# A helical minibinder against GMP synthase

The chosen site on glutamine-hydrolyzing GMP synthase from Actinomycetota posed a mixed chemical problem. Its proline-rich loops offered nonpolar rings interspersed with hydroxyl groups, while the adjoining helices carried a tryptophan and both acidic and basic side chains. All structures and binding outcomes described here were predicted by computation, and none came from an assay.

Target sequence: MRCDVVRFVAFEDLGVWEDELTAKGFAVRYLDAGVDDLGPAALAELAVVLGAPIDADDDGRYPYLADVREVLASRAASDLPTLGICLGAQLMAMALGGGVERGQREIGWSPLTPTADAEGTPWEKLASAPVLHWHADAIVLPPGATSLASTPGTLHQAFFQGRQVGFQCHPEADPEAIERWLIGHTSDLKAWGIDVHDIRAQARTWGDDAVAASIRALRAWLETSGLLPEESGR

Starting binder: MTAAEVEDMIRMTKRSFAFIEAEYKNLARNSGGAQAEQYRQKLEEDKKIHRRTIARLYEELEEAREEERRRQ

Modelled complex:
């Protein structure tokens, strides 16, 4: 089974999800937006579109954002399993008829509140621990999509429509790799007055539980989405 | 999931909600009028969801304990 991963920047990768997907039998392949042909991602058994510190509607500076939205729209039309994270979730929302707007800045590990509609879904398991946040924009929910989680500052932290699932937050984040994020986002963190030692402390306090909750949710979704081979003989 | 894993989920879900509750109360305290009331109302809705979530996790815990007893 192929998992094609659209990546914009090297330090925002699959994080803790990569080993889990590999263990489940996915051949993970990164496609670098602006460098690689993204067309193959429209046909992979699973696609993941990752985050980046650029605006989802900035096609003028980043013309390949339109190509990513086209891949996402094509996958949605056939209900092919797709995960969007941060920028990827915003591009997914746009491709599904929603959008993006200015929101409240959230940086660091903080918990989610599940919506009532999250009950019984694989993704309600994310409410069992904090998740990494790294955003200032907010998703305008696509028509027909279901909101899965909120924070006090953000109405739609996660959503789905069919097998298209978007996360404004970062359930994939590896707390052991947080230093790469601190370096990669240094200009914004300085401009916003964010104390990087607080982020390090959060990673120590919440990181292991956040990883466990994220992996439980991903496993549950993979099992219920028809992506995994059925167990033989039983 | 194992019973131990469900116990950890229960503990962490309670800890996470305590953080959320404190955040809503702080937002309501620092807001005026209608905005403060919206935060209080959202917290009450979230409390109902939280109680259902915890109730389901305790049901899962009992199922996990029963399954583990059958395997022994």
């Amino acid at each position: 089974m192929r998992c094609d991963v659209v990546r914009f920047v090297a330090f925002e990768d699959l994080g803790v999800w990569e080993d889990e997907l590999t263990a489940k039998g996915f051949a993970v392949r990164y496609l670098d937006a602006g460098v690689d042909d993204l067309g193959p991602a429209a046909l992979a058994e699973l696609a993941v579109v990752l985050g980046a510190p650029i605006d989802a509607d900035d096609d003028g500076r980043y013309p390949y954002l339109a190509d990513v939205r086209e891949v996402l729209a094509s996958r949605a039309a056939s209900d092919l399993p797709t995960l969007g994270i941060c920028l990827g979730a915003q591009l997914m929302a746009m491709a599904l008829g929603g959008g993006v707007e200015r929101g409240q800045r959230e940086i660091g590990w903080s918990p989610l509140t599940p919506t009532a509609d999250a009950e019984g879904t694989p993704w309600e398991k994310l409410a069992s621990a904090p998740v990494l946040h790294w955003h200032a924009d907010a998703i305008v929910l696509p028509p027909g999509a279901t909101s899965l989680a909120s924070t006090p500052g953000t109405l739609h932290q996660a959503f789905f429509q069919g097998r298209q699932v978007g996360f404004q937050c970062h359930p994939e984040a590896d707390p052991e790799a947080i230093e790469r994020w601190l370096i990669g986002h240094t200009s914004d963190l300085k401009a916003w007055g964010i104390d990087v030692h607080d982020i390090r402390a959060q990673a120590r306090t919440w990181g292991d539980d956040a990883v466990a909750a994220s992996i439980r949710a991903l496993r549950a979704w993979l099992e219920t989405s028809g992506l995994l081979p059925e167990e033989s003989g039983r | 999931m194992t019973a131990a894993e469900v116990e950890d989920m229960i503990r962490m879900t309670k800890r996470s909600f305590a953080f959320i509750e404190a955040e809503y109360k702080n937002l309501a305290r620092n807001s005026g009028g209608a905005q403060a009331e919206q935060y209080r109302q959202k917290l009450e809705e979230d409390k109902k969801i939280h109680r259902r979530t915890i109730a389901r996790l305790y049901e899962e815990l009992e199922e996990a304990r029963e399954e583990e007893r059958r395997r022994q």

The 72-residue binder met the site with two helices. Below, residues numbered above 100 belong to the target and all others to the binder. Each mutant was built from and compared with the reference, the best design up to that point.

## The arginines and the proline-facing surface

The first mutant was R15K/I20T/R52A/R56T. In helix 1, R15 had rested on target W206 and I20 on P111. In helix 2, R52 had formed a salt bridge with E119, and R56 with E119 and E124. Versus the reference, the mutant was predicted to bind far worse, and it could not be placed reliably. Lost charge pairing was a plausible cause, although no substitution was tested alone.

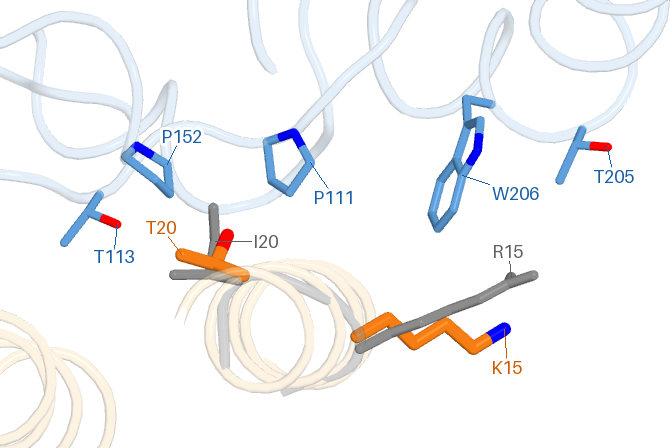
I20T and R15K laid onto the earlier pose near target P111 and W206, with old side chains gray, new ones orange and target residues blue. Here and below, any dashes link polar atoms that lie close in one sampled model; a bond that most other predictions lack is treated as absent in the text.

R15Q/R56V replaced the arginine on W206 and the one paired with E119 and E124. For this pair, predicted binding became much worse, and no dependable pose emerged. Valine cannot form salt bridges, so part of the loss probably arose at the target glutamates.

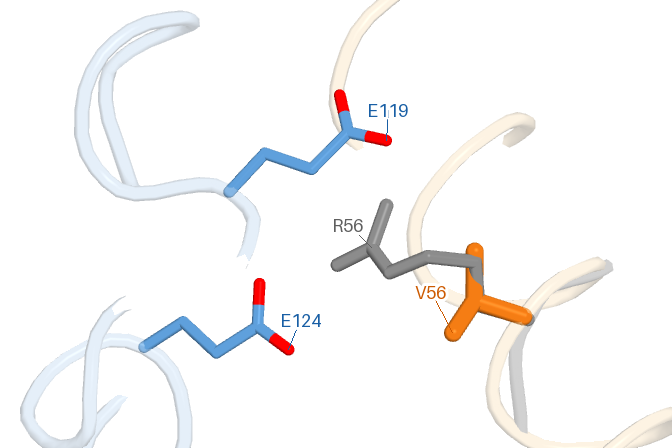
R56V overlaid on the earlier pose beside target E119 and E124.

M9L/F19M/I20P/I49V altered nonpolar contacts: M9 had lain against K125, S128 and R216, F19 and I20 against P111, and I49 along P114, T115 and A116. The outcome was a large loss of predicted binding, with the binder's position left uncertain. Proline lacks the amide hydrogen that a helix needs, which made I20P a likely contributor.

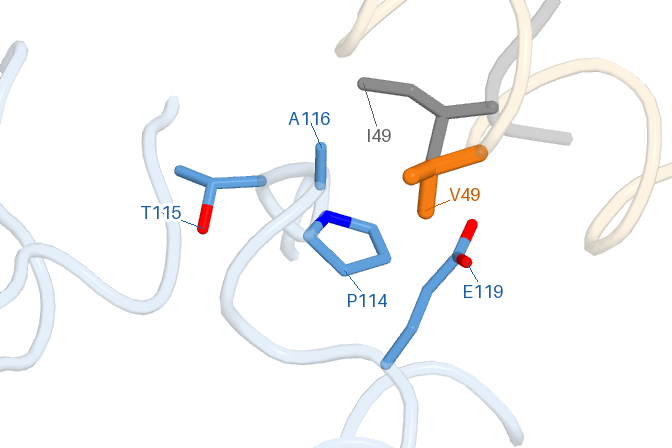
I49V beside target P114, T115 and A116.

R15L/I49L put leucine at the positions touching W206 and the stretch from P114 to A116. Once it was introduced, the modelled interaction weakened. L15 made no lasting contact, and L49 kept T115 and A116 but lost P114. Either loss of packing could have accounted for the decline.

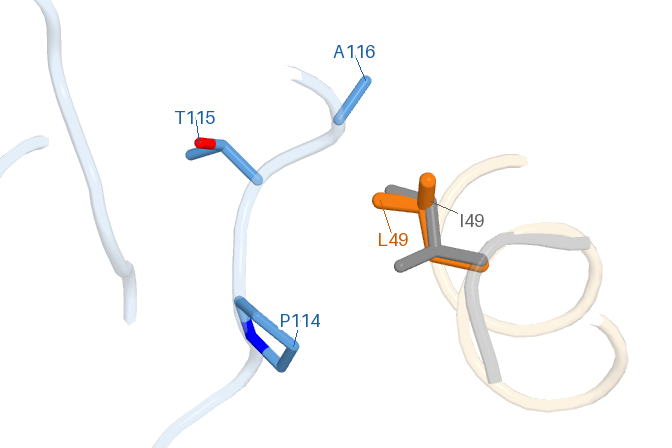
I49L against target P114, T115 and A116.

S16E/E23F changed a serine that had touched P111 and a glutamate that had touched P152. Grafting it onto the reference greatly loosened the predicted grip, leaving no trustworthy pose. Glutamate may have been too large for the serine's place, though F23 could also have been responsible.

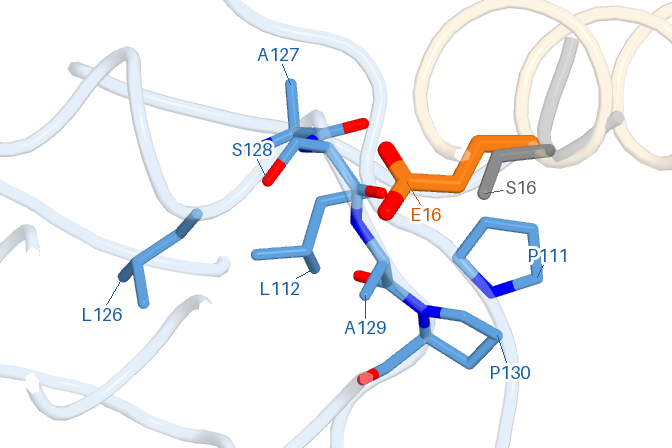
S16E superimposed on the earlier pose near target P111 and residues L126 to P130.

## The contacts around target S128, T113 and E124

M9E/R56S replaced the methionine on K125, S128 and R216 and the arginine on E119 and E124. Incorporating it reduced predicted affinity. E9 packed only against S128 and S56 had no stable partner, although binder F19 gained contact with S110. The missing salt bridges of R56 offered the simplest explanation.

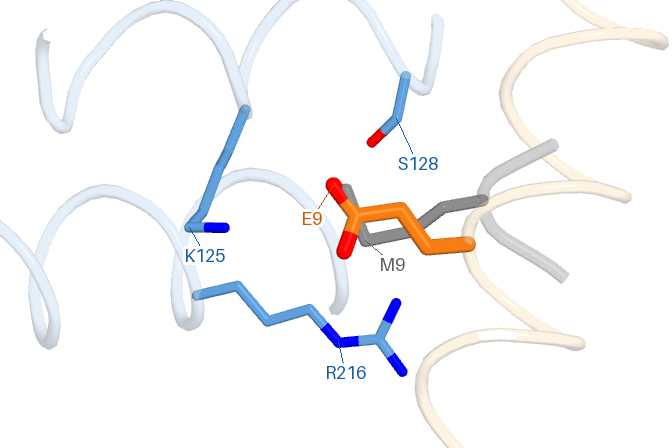
M9E near target K125, S128 and R216.

T13Y/D46H placed rings where T13 had grazed A127 and S128 and where D46 had leaned on T113. Relative to the reference, the mutant was expected to bind far worse. Its pose was unresolved, so crowding by the tyrosine remained only a conjecture.

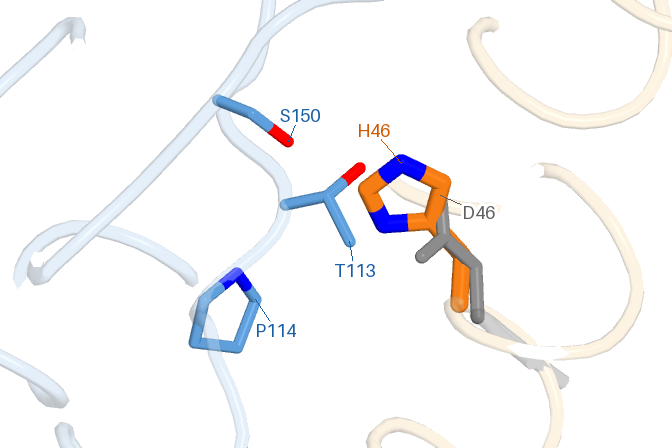
D46H laid onto the earlier pose near target T113, P114 and S150.

R15M/S16K/T53I/R56E changed R15 on W206, S16 on P111, T53 at the edge of P114, and R56 on E119 and E124. When it came to this combination, computed binding fell sharply and no reliable complex was obtained. The charge reversal at position 56 probably turned attraction to the glutamates into repulsion.

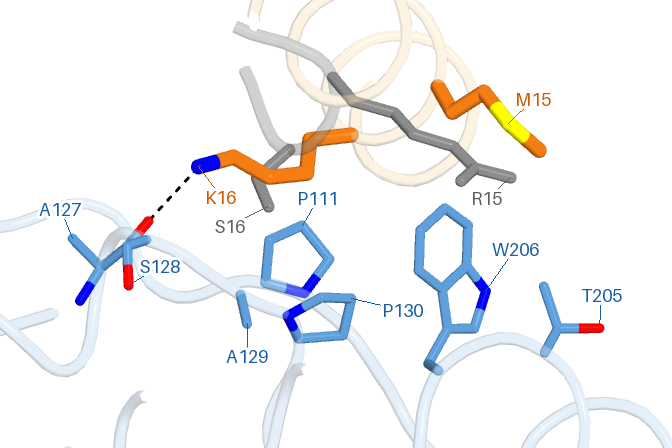
S16K and R15M near target P111, S128 and W206.

F19E/R56Y exchanged the phenylalanine on P111 for an acid, and the arginine on E119 and E124 for a neutral ring. The result was a large predicted loss of binding, without a settled pose. The mutant presumably gave up nonpolar packing and charge pairing together.

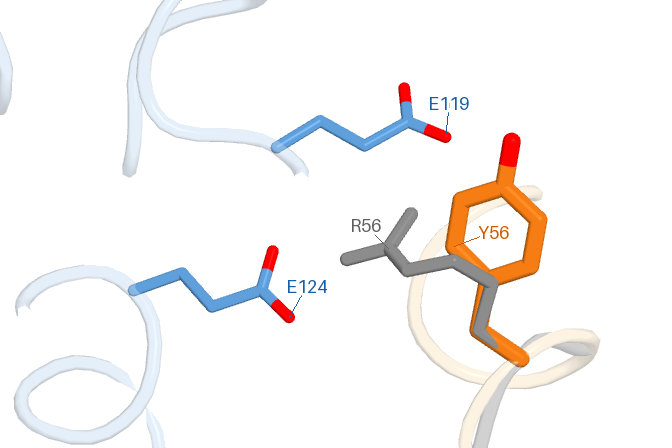
R56Y overlaid on the earlier pose beside target E119 and E124.

M9F/D46E added bulk at the residue facing K125, S128 and R216 and lengthened the one on T113. With both in place, the modelled interaction weakened greatly, and the binder could not be located with confidence. A rigid ring may have fitted less readily than flexible methionine, but there were no contacts to confirm this.

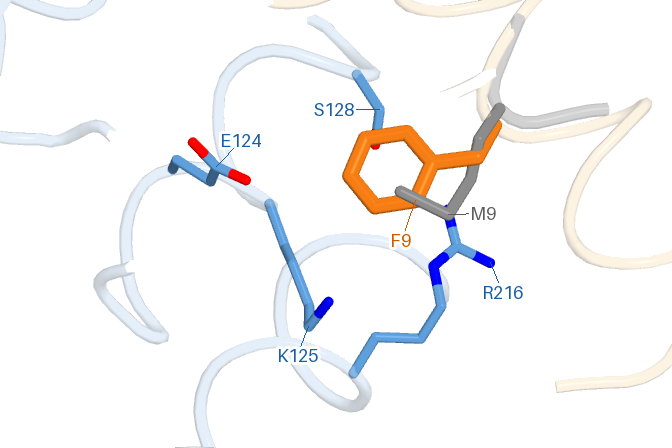
M9F superimposed on the earlier pose near target K125, S128 and R216.

D8E/T53Y changed D8, which had no consistent target contact, and T53, which had only brushed P114. Adding the pair to the reference improved its predicted grip. Y53 packed against E124, binder T13 settled on S128 and D46 formed a hydrogen bond to T113, while M1 lost R216. Because E8 sat near the like-charged D209, the tyrosine seemed the likelier source of the gain, although it was not isolated. This mutant became the reference.

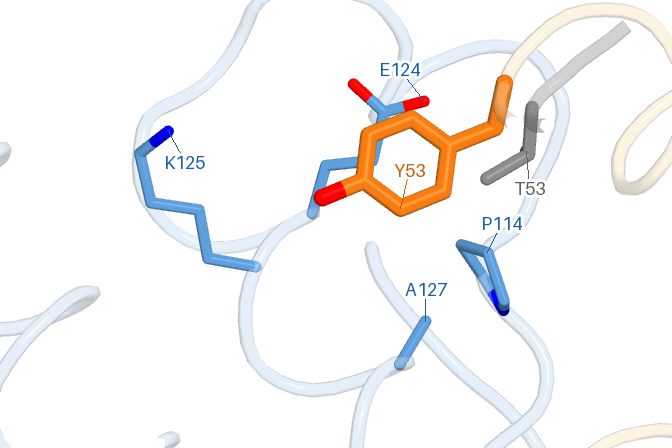
T53Y among target P114, E124, K125 and A127.

## The target loops around S110 and P152

In the new reference, S16 lightly touched P111 and residues A127 to P130, E23 and L27 rested on P152, and K42 was hydrogen-bonded to S150. Incorporating S16R/E23L/L27F/K42P severely reduced expected affinity and gave no credible pose. Arginine may have crowded the target loops, and proline may have distorted helix 2 while removing its bond to S150.

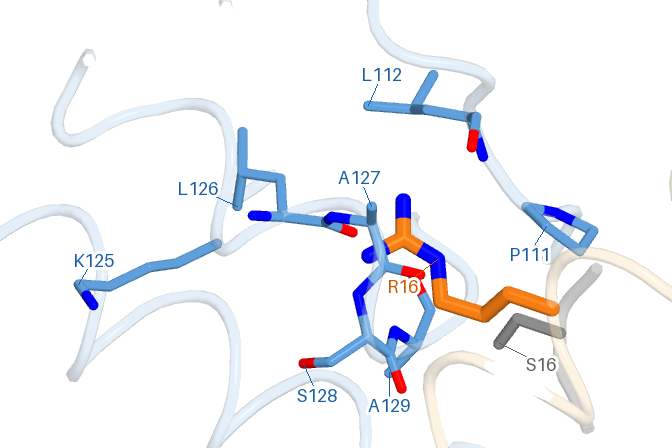
S16R laid onto the earlier pose near target P111, A127, S128 and A129.

M9E/E23Q replaced M9, then on K125 and R216, and E23 on P152. Compared with the reference, it was predicted to bind better, and both substitutions were carried forward. E9 hydrogen-bonded to S128 and packed against R216, while Q23 hydrogen-bonded to S110. Binder T13 gained a backbone-to-backbone hydrogen bond with S128, and F19 reached S110 and P130. The added polar contacts probably helped. The result also suggested that R56S had caused the decline of M9E/R56S, though the two backgrounds differed.

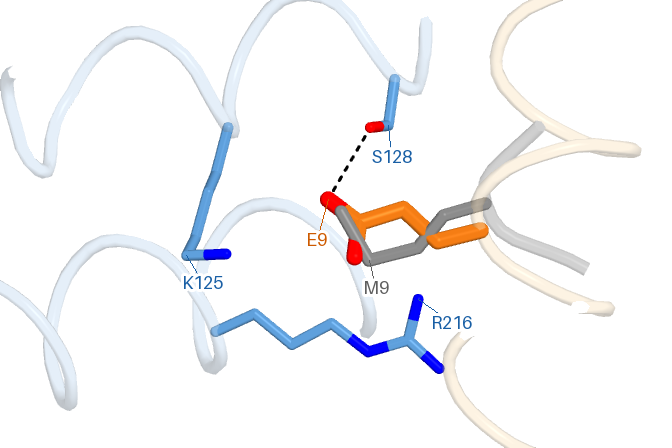
M9E beside target K125, S128 and R216.

Q23E/Y53A restored the acid at the position bonded to S110 and removed the ring lying on E124. For this mutant, predicted binding became far worse. E23 kept the hydrogen bond and touched P152, but A53 scarcely reached E124, and F19 lost S110. The missing tyrosine packing was a likely cause, with a possible further cost from the charge at position 23.

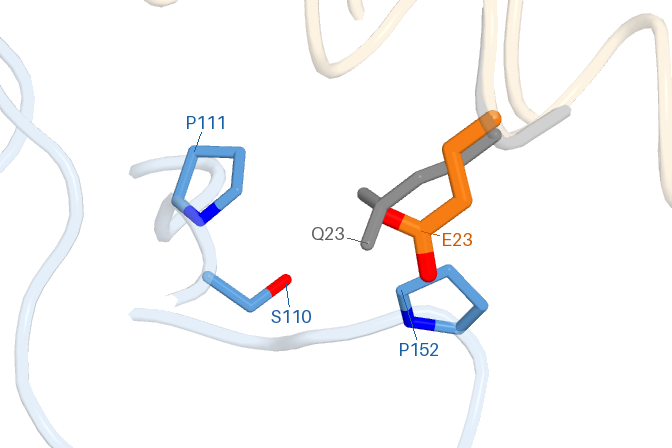
Q23E near target S110, P111 and P152.

Q23T/D46M replaced the side chains hydrogen-bonded to S110 and T113. The outcome was no real change in predicted binding, and the reference was retained. T23 only skimmed P152, while M46 still packed against T113. Either those hydrogen bonds contributed little, or a benefit from one substitution offset a cost from the other.

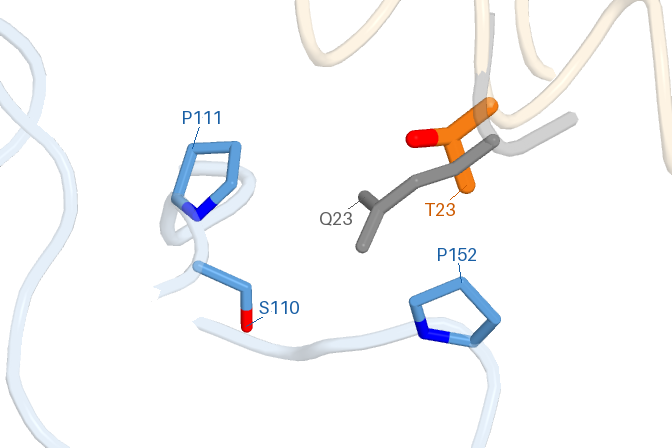
Q23T near target S110, P111 and P152.

I20L/A34E/Q41R/D46A changed I20 on P111, D46 on T113, and two helix 2 residues with no steady partner on the target. Once these were introduced, the modelled interaction strengthened, and all four were kept. L20 spanned P111 and T113, A46 hardly touched T113, and binder Y24 took over hydrogen bonding to that threonine. E34 and R41 remained out of contact, and T13 lost its backbone bond to S128. Shortening residue 46 may have made room for L20 and Y24, but the individual contributions were not separated.

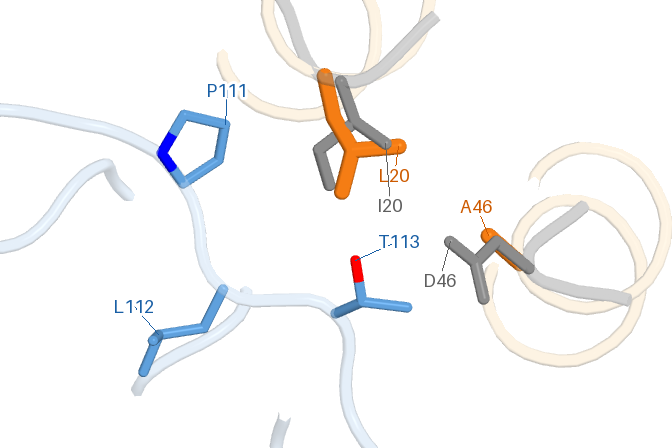
I20L and D46A beside target P111, L112 and T113.

## The whole interface

The best design overall carried D8E/M9E/I20L/E23Q/A34E/Q41R/D46A/T53Y. It was predicted to bind far better than the starting binder, and its interface was modelled with confidence.

Final binder: MTAAEVEEEIRMTKRSFAFLEAQYKNLARNSGGEQAEQYRRKLEEAKKIHRRYIARLYEELEEAREEERRRQ

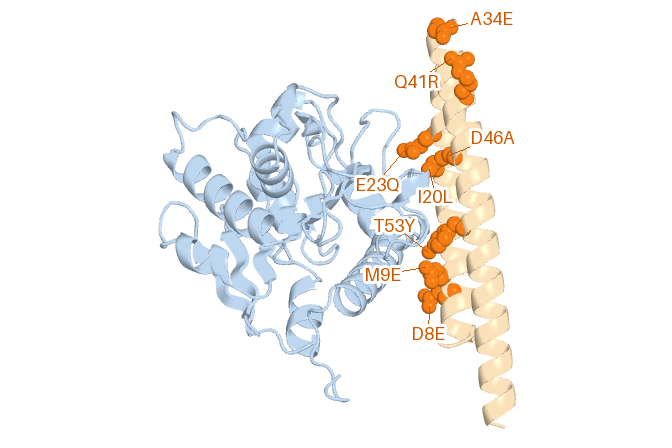
The final complex, with the target pale blue, the binder pale orange and the side chains that differ from the start as orange spheres.

The predictions favored nonpolar and aromatic side chains over the target's prolines: F19 and L20 on P111, Y24 and L27 on P152, and I49 on P114. M12 added packing against D209 and A212. Neutral polar groups met the nearby hydroxyls, with T13 bonding to S128, Q23 to S110 and Y24 to T113. Position 46 did not need an acid, and alanine served there alongside L20.

Along the target's helices, the favored design matched charge with opposite charge. R52 paired with E119 and R56 with E124, which also supported the ring of Y53. R15 lay on W206 and paired with D209, while E8 and E9 formed salt bridges with R216 and K125, respectively.

The predictions disfavored replacing R15, F19 or R56, putting a large charged residue at position 16, trimming Y53 to alanine and introducing proline into either helix. Each of these changes was made only alongside others, so the cautions remain inferences, with the most repeated support for keeping arginine at positions 15 and 56.